User: The target is an RNA methyltransferase from Pseudomonadota, possibly a single domain of it.

Target sequence: MCLGIPVQVLECGAHFARCVGRNGEVRIDLSLVGAQPVGSWLLCFLDAAREVIDAERAASINAALNALAAVQSGETDLSAFFADLDREPQLPEFLRTQTS

Starting nanobody, numbered sequentially like the target: QVQLQESGGGLVQAGGSLRLSCAASGSNLFFYKRGWYRQAPGKLRELVAAIDYAGKTDYADSVKGRFTISRDNAKNTVYLQMNSLKAEDTAVYYCNARLDLSKGDYDYWGQGTQVTVSS

Here is the predicted structure of the unmutated complex.
Amino acid sequence: MCLGIPVQVLECGAHFARCVGRNGEVRIDLSLVGAQPVGSWLLCFLDAAREVIDAERAASINAALNALAAVQSGETDLSAFFADLDREPQLPEFLRTQTS
Amino acid sequence: QVQLQESGGGLVQAGGSLRLSCAASGSNLFFYKRGWYRQAPGKLRELVAAIDYAGKTDYADSVKGRFTISRDNAKNTVYLQMNSLKAEDTAVYYCNARLDLSKGDYDYWGQGTQVTVSS
Repeated sequence: MCLGIPVQVLECGAHFARCVGRNGEVRIDLSLVGAQPVGSWLLCFLDAAREVIDAERAASINAALNALAAVQSGETDLSAFFADLDREPQLPEFLRTQTS
Repeated sequence: QVQLQESGGGLVQAGGSLRLSCAASGSNLFFYKRGWYRQAPGKLRELVAAIDYAGKTDYADSVKGRFTISRDNAKNTVYLQMNSLKAEDTAVYYCNARLDLSKGDYDYWGQGTQVTVSS
């Protein structure tokens, strides 16, 4: 299962765009989506744009990726990551079996 | 073209509160570090508060516990809630958006909004 990463176009050429994502600047292949305006959001996998997405979709995906990164770094208090979701944090099921 | 517009400044009595807003237009600034700086007459511009895309905040020591920065990414807007205001908080407040790339390509500033705290 491929999980795409949102990136935002900073500069766009005919076949590639310079974008910014959670890991910094990245060059994105536009073969599947075509040229996109500056500020466009792209859902990317392996440095290729798979889909043009809107800002709301990008924000939701980025919030989920921020929460996952916090869990992987060993953070146990996830309340800051769920405040805008208005839900209590809980430990994902797959992590419970690793603590024994 | 990216533009930042501050609002919410004005005159307030010591101990009072103000909420500053910084609306961005021209592009969505999600990955930008957003912040507030201030400059009082005869002093250097100083950082007040900043917030990055992941929600991590940074505050000047002089405002910790009194000021809160927040961002609303859907509205492309950042806010500074200023409580327990003191005369020393009087300054022109500038909002800033900076994209921290290895090359440092993007840095935007608003025109500033005056905050005056009367004793």

Reply: Every structure and binding outcome here is predicted by computer rather than measured.

User: If we make L101->R in the nanobody's CDR3, do we lose predicted affinity?

Reply: Yes, predicted affinity falls. The mutation trades a hydrophobic side chain for a positive charge, but neither version docks reliably, so no contacts explain the loss. The starting design remains the parent sequence.

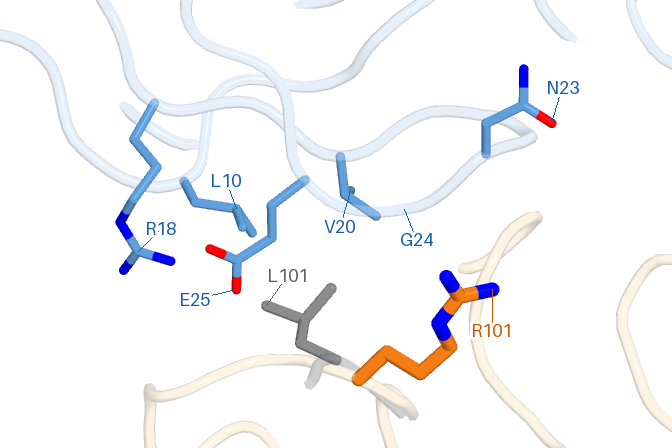
L101->R near target L10, V20 and E25, with the old side chain gray, the new one orange and target residues blue. Dashes in these pictures mark polar contacts in a single prediction; the text follows the consensus of the predictions, so the two can differ.

User: True or false: relative to the parent sequence, Y53->F in CDR2 with L99->F in CDR3 would favor binding.

Reply: False; the pair is predicted to disfavor binding and is dropped. One mutation removes a hydroxyl and the other adds a ring. With the placement still uncertain, neither can be singled out.

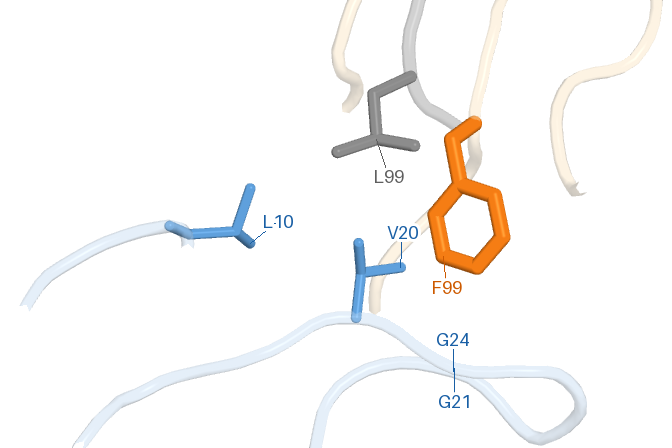
L99->F near target L10, V20, G21 and G24.

User: Does the design with F31->G in CDR1 and D105->W in CDR3 outperform the parent sequence?

Reply: No, it is predicted to underperform. CDR1 loses a ring and CDR3 swaps an acid for a bulky aromatic, but there is no dependable complex to interpret.

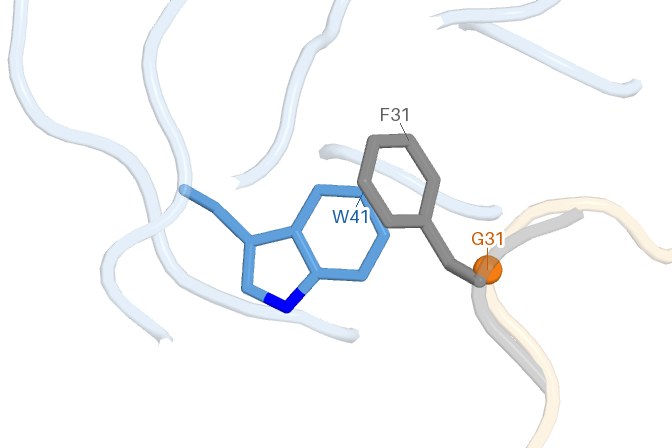
F31->G near target W41, with the old binder overlaid on the new pose.

User: Predict how N28->G with F31->V, both in CDR1, shifts affinity.

Reply: Downward; predicted affinity drops. Both side chains shrink, and the binding mode stays unresolved, leaving the cause unclear. The parent sequence is unchanged.

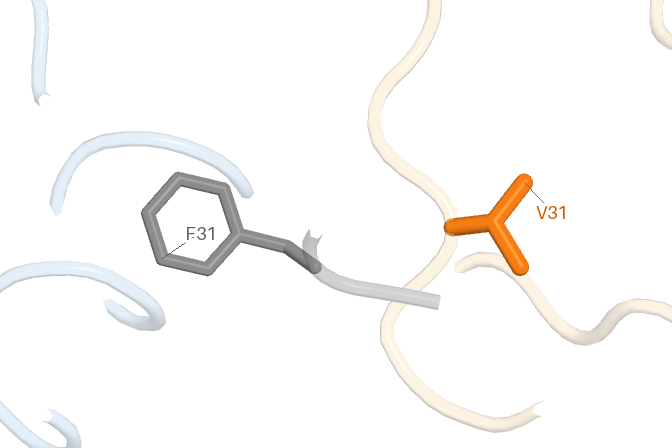
F31->V, with the old binder overlaid on the new pose and no target residue close enough to draw.

User: If we combine Y53->F with Y106->V in CDR3, do we lose affinity?

Reply: No, we are predicted to gain it, and a credible complex appears. F53 rests against target R22, whose long side chain suits an aromatic face, and makes a backbone hydrogen bond with target N66. V106 has no consistent contact. This design alone cannot divide the credit, and both mutations enter the parent sequence.

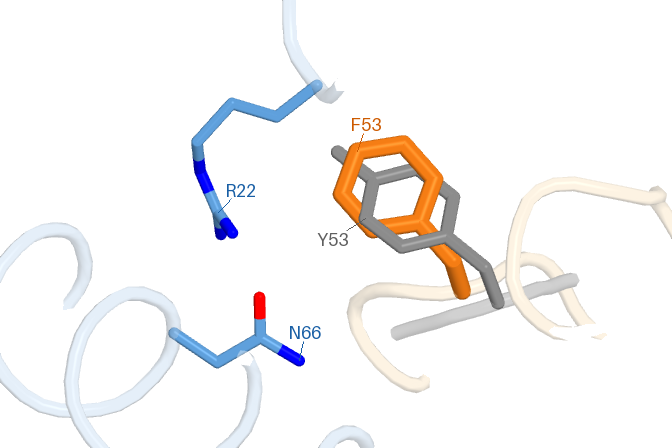
Y53->F beside target R22 and N66.

User: True or false: N28->Q would favor binding.

Reply: True, in the prediction, and Q28 is carried forward. Like N28, it forms a backbone hydrogen bond with target Q8 and leans on target W41. The nanobody shifts position, so the longer amide may allow a better fit, though the unchanged contacts do not establish that.

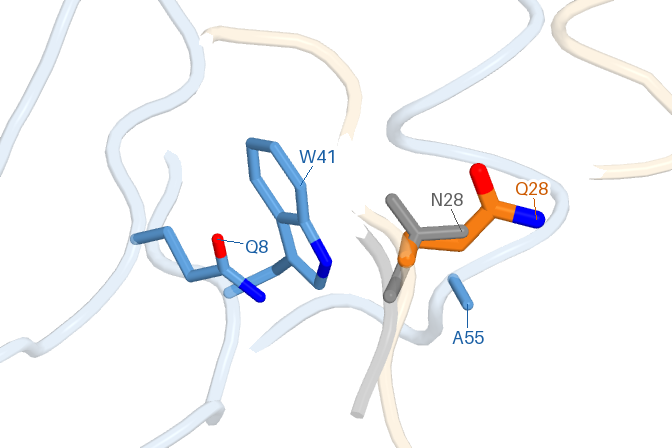
N28->Q among target Q8, W41 and A55.

User: Is it correct that S27->R in CDR1 with V106->Y outperforms the parent sequence?

Reply: Correct; it is predicted to do better and becomes the parent sequence. S27 hydrogen-bonded to target Q8, whereas R27 lies along target Q8 and G39. The restored Y106 reaches target L10 and R18, hydrogen-bonding to the latter. Elsewhere, binder Q28 gains contact with target A55, while binder L101 loosens from target L10. The larger side chains plausibly cover more surface, but their contributions are not separated.

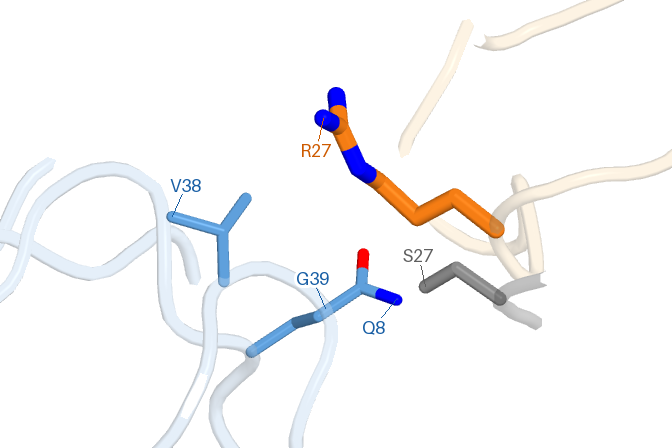
S27->R beside target Q8, V38 and G39.

User: Which way does Y32->W in CDR1 shift affinity?

Reply: Sharply downward, in the prediction. Y32 only grazes target Q8 and L10, yet W32 leaves no reliable docking. Those light contacts explain little; the larger ring may crowd the interface or disturb the loop. Y32 stays.

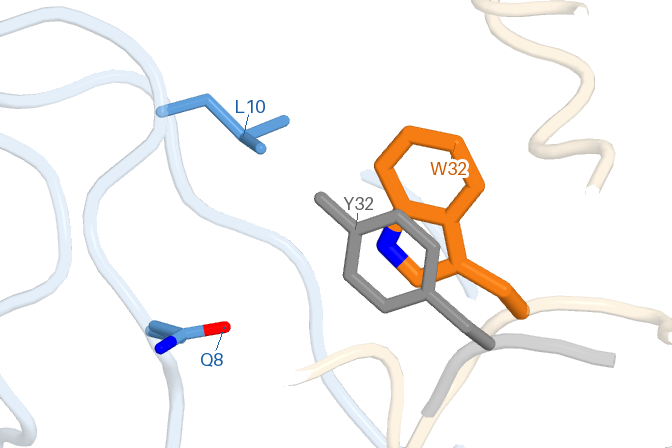
Y32->W near target Q8 and L10.

User: If we make F30->H in CDR1, do we lose affinity?

Reply: Yes, predicted affinity falls steeply. F30 sits against target W41 and N62, and with H30 the complex becomes uncertain. A smaller, more polar ring is probably a poorer partner for that tryptophan, so F30 stays.

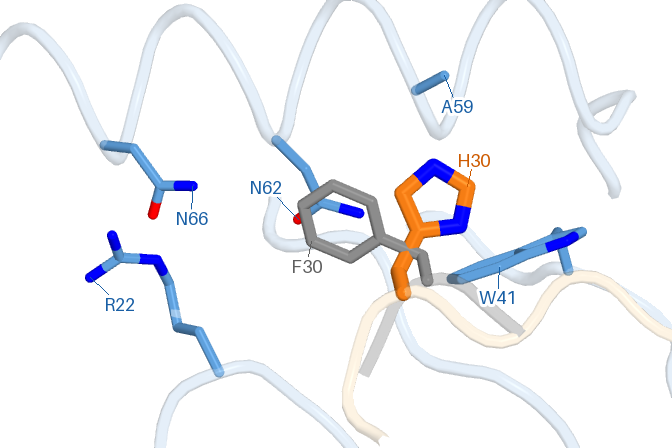
F30->H near target W41, N62 and N66.

User: True or false: F31->I would favor binding.

Reply: False; it is predicted to strongly disfavor binding. F31 nestles among target V20, G21, R22 and W41, while I31 gives no settled arrangement. Isoleucine is also hydrophobic, which suggests that this site needs the size and flat shape of the ring.

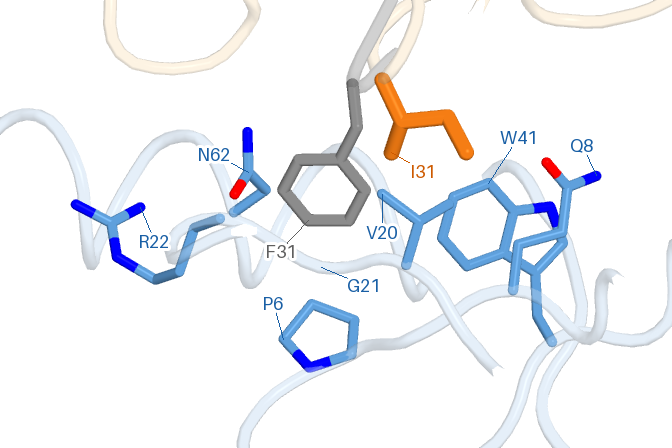
F31->I among target V20, G21, R22 and W41.

User: Does L101->F outperform the parent sequence?

Reply: Yes, it is predicted to, and F101 is carried forward. L101 merely brushes target L10 and E25, whereas F101 presses against target L10, V20, G24 and E25. Broader coverage of this partly hydrophobic patch apparently outweighs the loss of binder Y106's hydrogen bond to target R18.

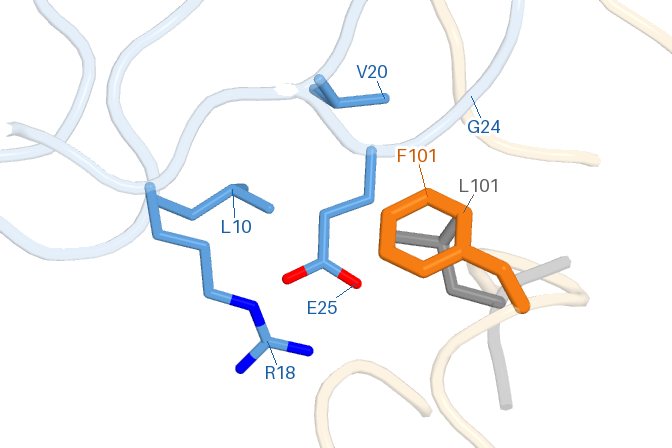
L101->F beside target L10, V20, G24 and E25.

User: Predict the direction in which F31->Y shifts affinity.

Reply: Downward; predicted affinity drops greatly. Y31 keeps the contacts with target V20, G21, R22 and W41, adds contact with target P6, and hydrogen-bonds to the P6 backbone and target N62. However, binder F53 loses its backbone hydrogen bond with target N66. Accommodating the hydroxyl may displace neighboring parts of the interface, and burying it costs its bonds to water. F31 stays.

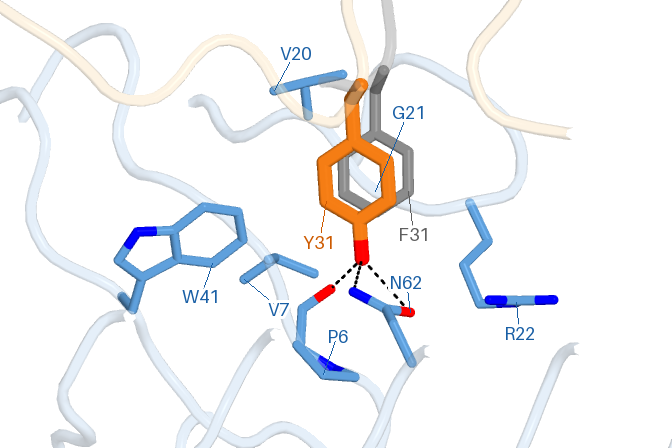
F31->Y among target P6, V20, R22, W41 and N62.

User: If we revert F53->Y, do we lose affinity?

Reply: Yes, predicted affinity falls. Y53 keeps the contact with target R22 and the backbone hydrogen bond with target N66, and adds a hydrogen bond to the R22 backbone. The contacts do not explain the loss, but this isolated comparison supports keeping F53.

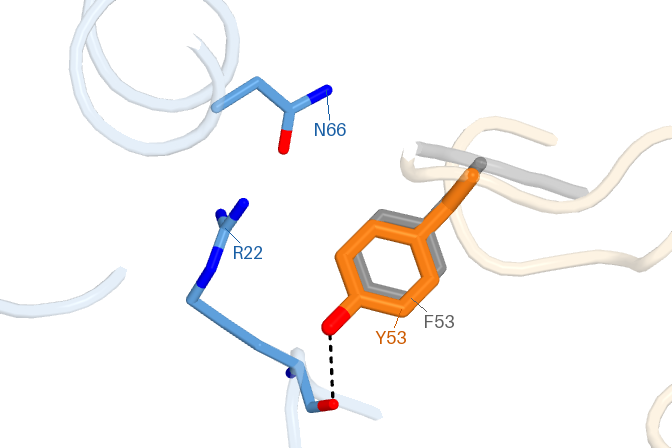
F53->Y beside target R22 and N66.

User: True or false: F31->Y with Y32->F would favor binding.

Reply: False; the pair is predicted to weaken binding greatly. Y31 again hydrogen-bonds to target N62 and the P6 backbone, and binder F53 again loses its bond with target N66. F32 gives up Y32's faint contact with target Q8 and L10. Removing the neighboring hydroxyl does not rescue Y31, and both mutations are dropped.

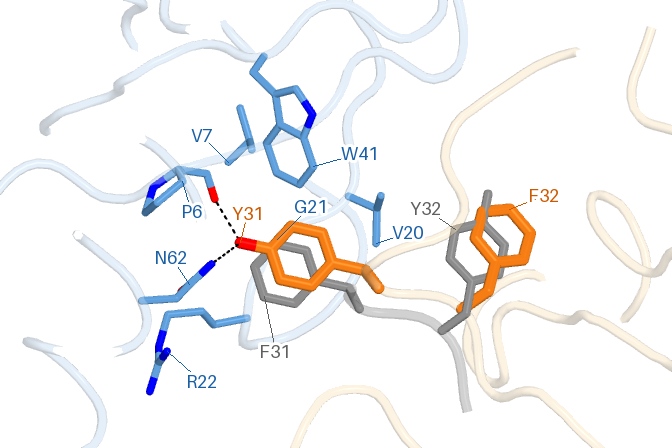
The F31->Y, Y32->F design near target P6, R22, W41 and N62.

User: Is it correct that Q28->M outperforms the parent sequence?

Reply: Incorrect; it is predicted to do far worse. In the current parent sequence, Q28 hydrogen-bonds to target W41 as well as making its backbone bond with target Q8. M28 yields no trustworthy complex. Methionine has similar length but no amide, so polar bonding probably matters here.

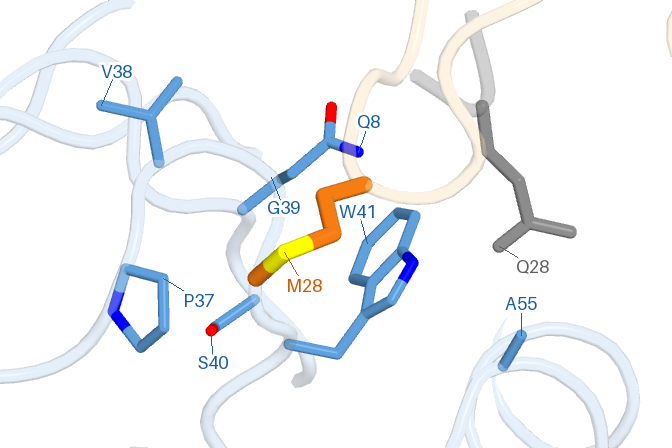
Q28->M overlaid on the earlier pose, near target Q8, G39 and W41.

User: Which way does Q28->F with F30->M shift affinity?

Reply: Far downward, in the prediction, with no clear docking. The pair removes both the amide that bonds to target W41 and the ring that rests on target W41 and N62. Either loss could be responsible, and neither mutation is kept.

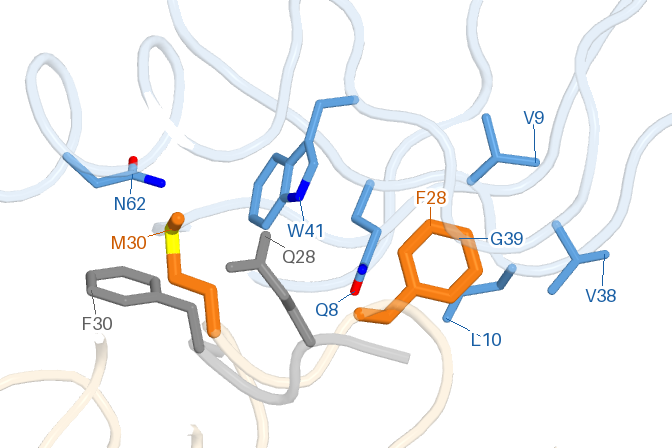
Q28->F and F30->M overlaid on the earlier pose, near target Q8, W41 and N62.

User: If we make F101->D and Y106->V, do we lose affinity?

Reply: Yes, predicted affinity falls heavily, and the placement becomes uncertain. Both original rings touch target L10, and F101 also covers target V20, G24 and E25. Stripping that cover and putting an acid near E25 are both plausible penalties. The rings stay.

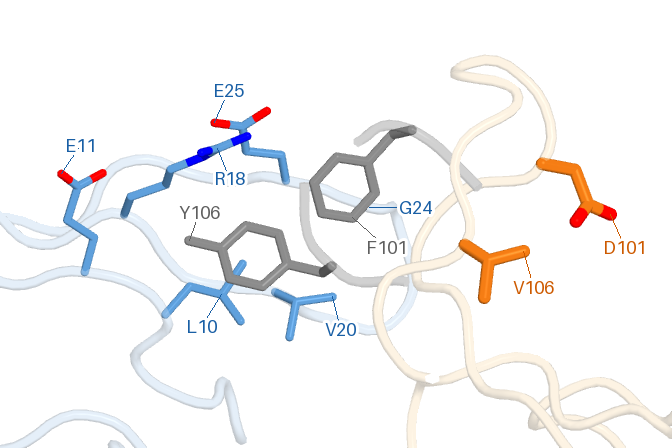
F101->D and Y106->V overlaid on the earlier pose, near target L10, V20 and E25.

User: True or false: R27->N with F31->S would favor binding.

Reply: False; predicted binding is much weaker, without a well-defined complex. Short polar residues replace the arginine along target Q8 and G39 and the ring among target V20, G21, R22 and W41. Given the other results at position 31, losing that ring may be enough, so this says little about N27.

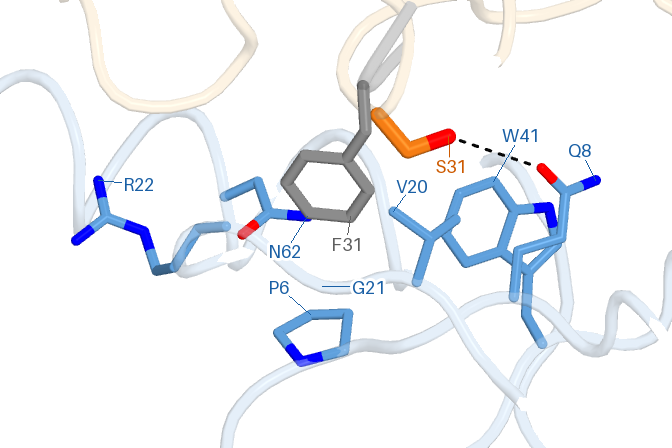
F31->S among target V20, G21, R22 and W41.

User: Does F31->Y with L99->Y outperform the parent sequence?

Reply: No, it is predicted to fall far short and no longer docks convincingly. L99 normally fits against target L10 and V20, where tyrosine may be too bulky or polar. Y31 is already costly alone, however, so the effect of Y99 is uncertain. Both are dropped.

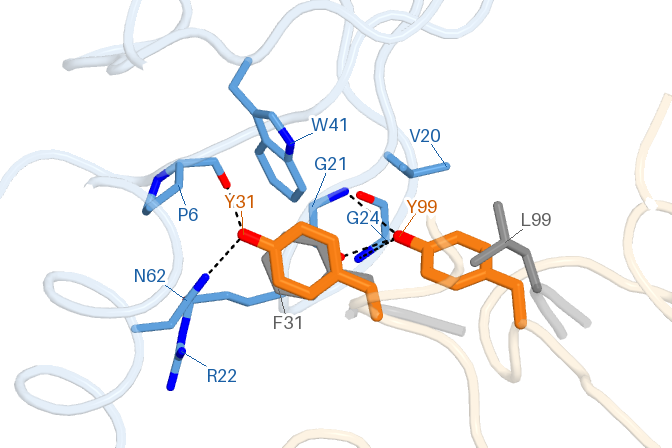
The F31->Y, L99->Y design near target V20, G21, R22 and W41.

User: Which design is best overall?

Reply: The one carrying S27->R, N28->Q, Y53->F and L101->F, with Y106 restored. It is predicted to bind far better than the start, through a confidently modelled interface.

Final sequence: QVQLQESGGGLVQAGGSLRLSCAASGRQLFFYKRGWYRQAPGKLRELVAAIDFAGKTDYADSVKGRFTISRDNAKNTVYLQMNSLKAEDTAVYYCNARLDFSKGDYDYWGQGTQVTVSS

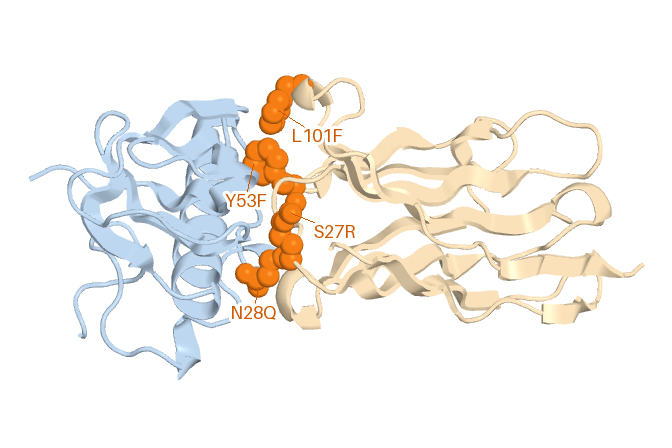
The final complex, with the target pale blue, the binder pale orange and side chains that differ from the start as orange spheres.

User: What does this target want from a binder?

Reply: The predictions favor aromatic and hydrophobic coverage, supported by well-placed polar bonds. In CDR1, they favor F30 and F31 against target W41, with F31 also fitting against target V20, G21 and R22. Position 28 suits glutamine, which bonds to target Q8 and W41. R27 lies along target Q8 and G39, though its benefit is not isolated.

In CDR2, phenylalanine at 53 is preferred over tyrosine against target R22. In CDR3, L99, F101 and Y106 gather around target L10, with the first two also covering target V20; the clearest evidence there is for the ring at 101.

The predictions disfavor histidine at 30, a smaller side chain or added hydroxyl at 31, tryptophan at 32, a nonpolar residue at 28 and, less certainly, a charge at 101. Extra hydrogen bonds are no guarantee: tyrosine adds them at both 31 and 53, yet lowers predicted affinity.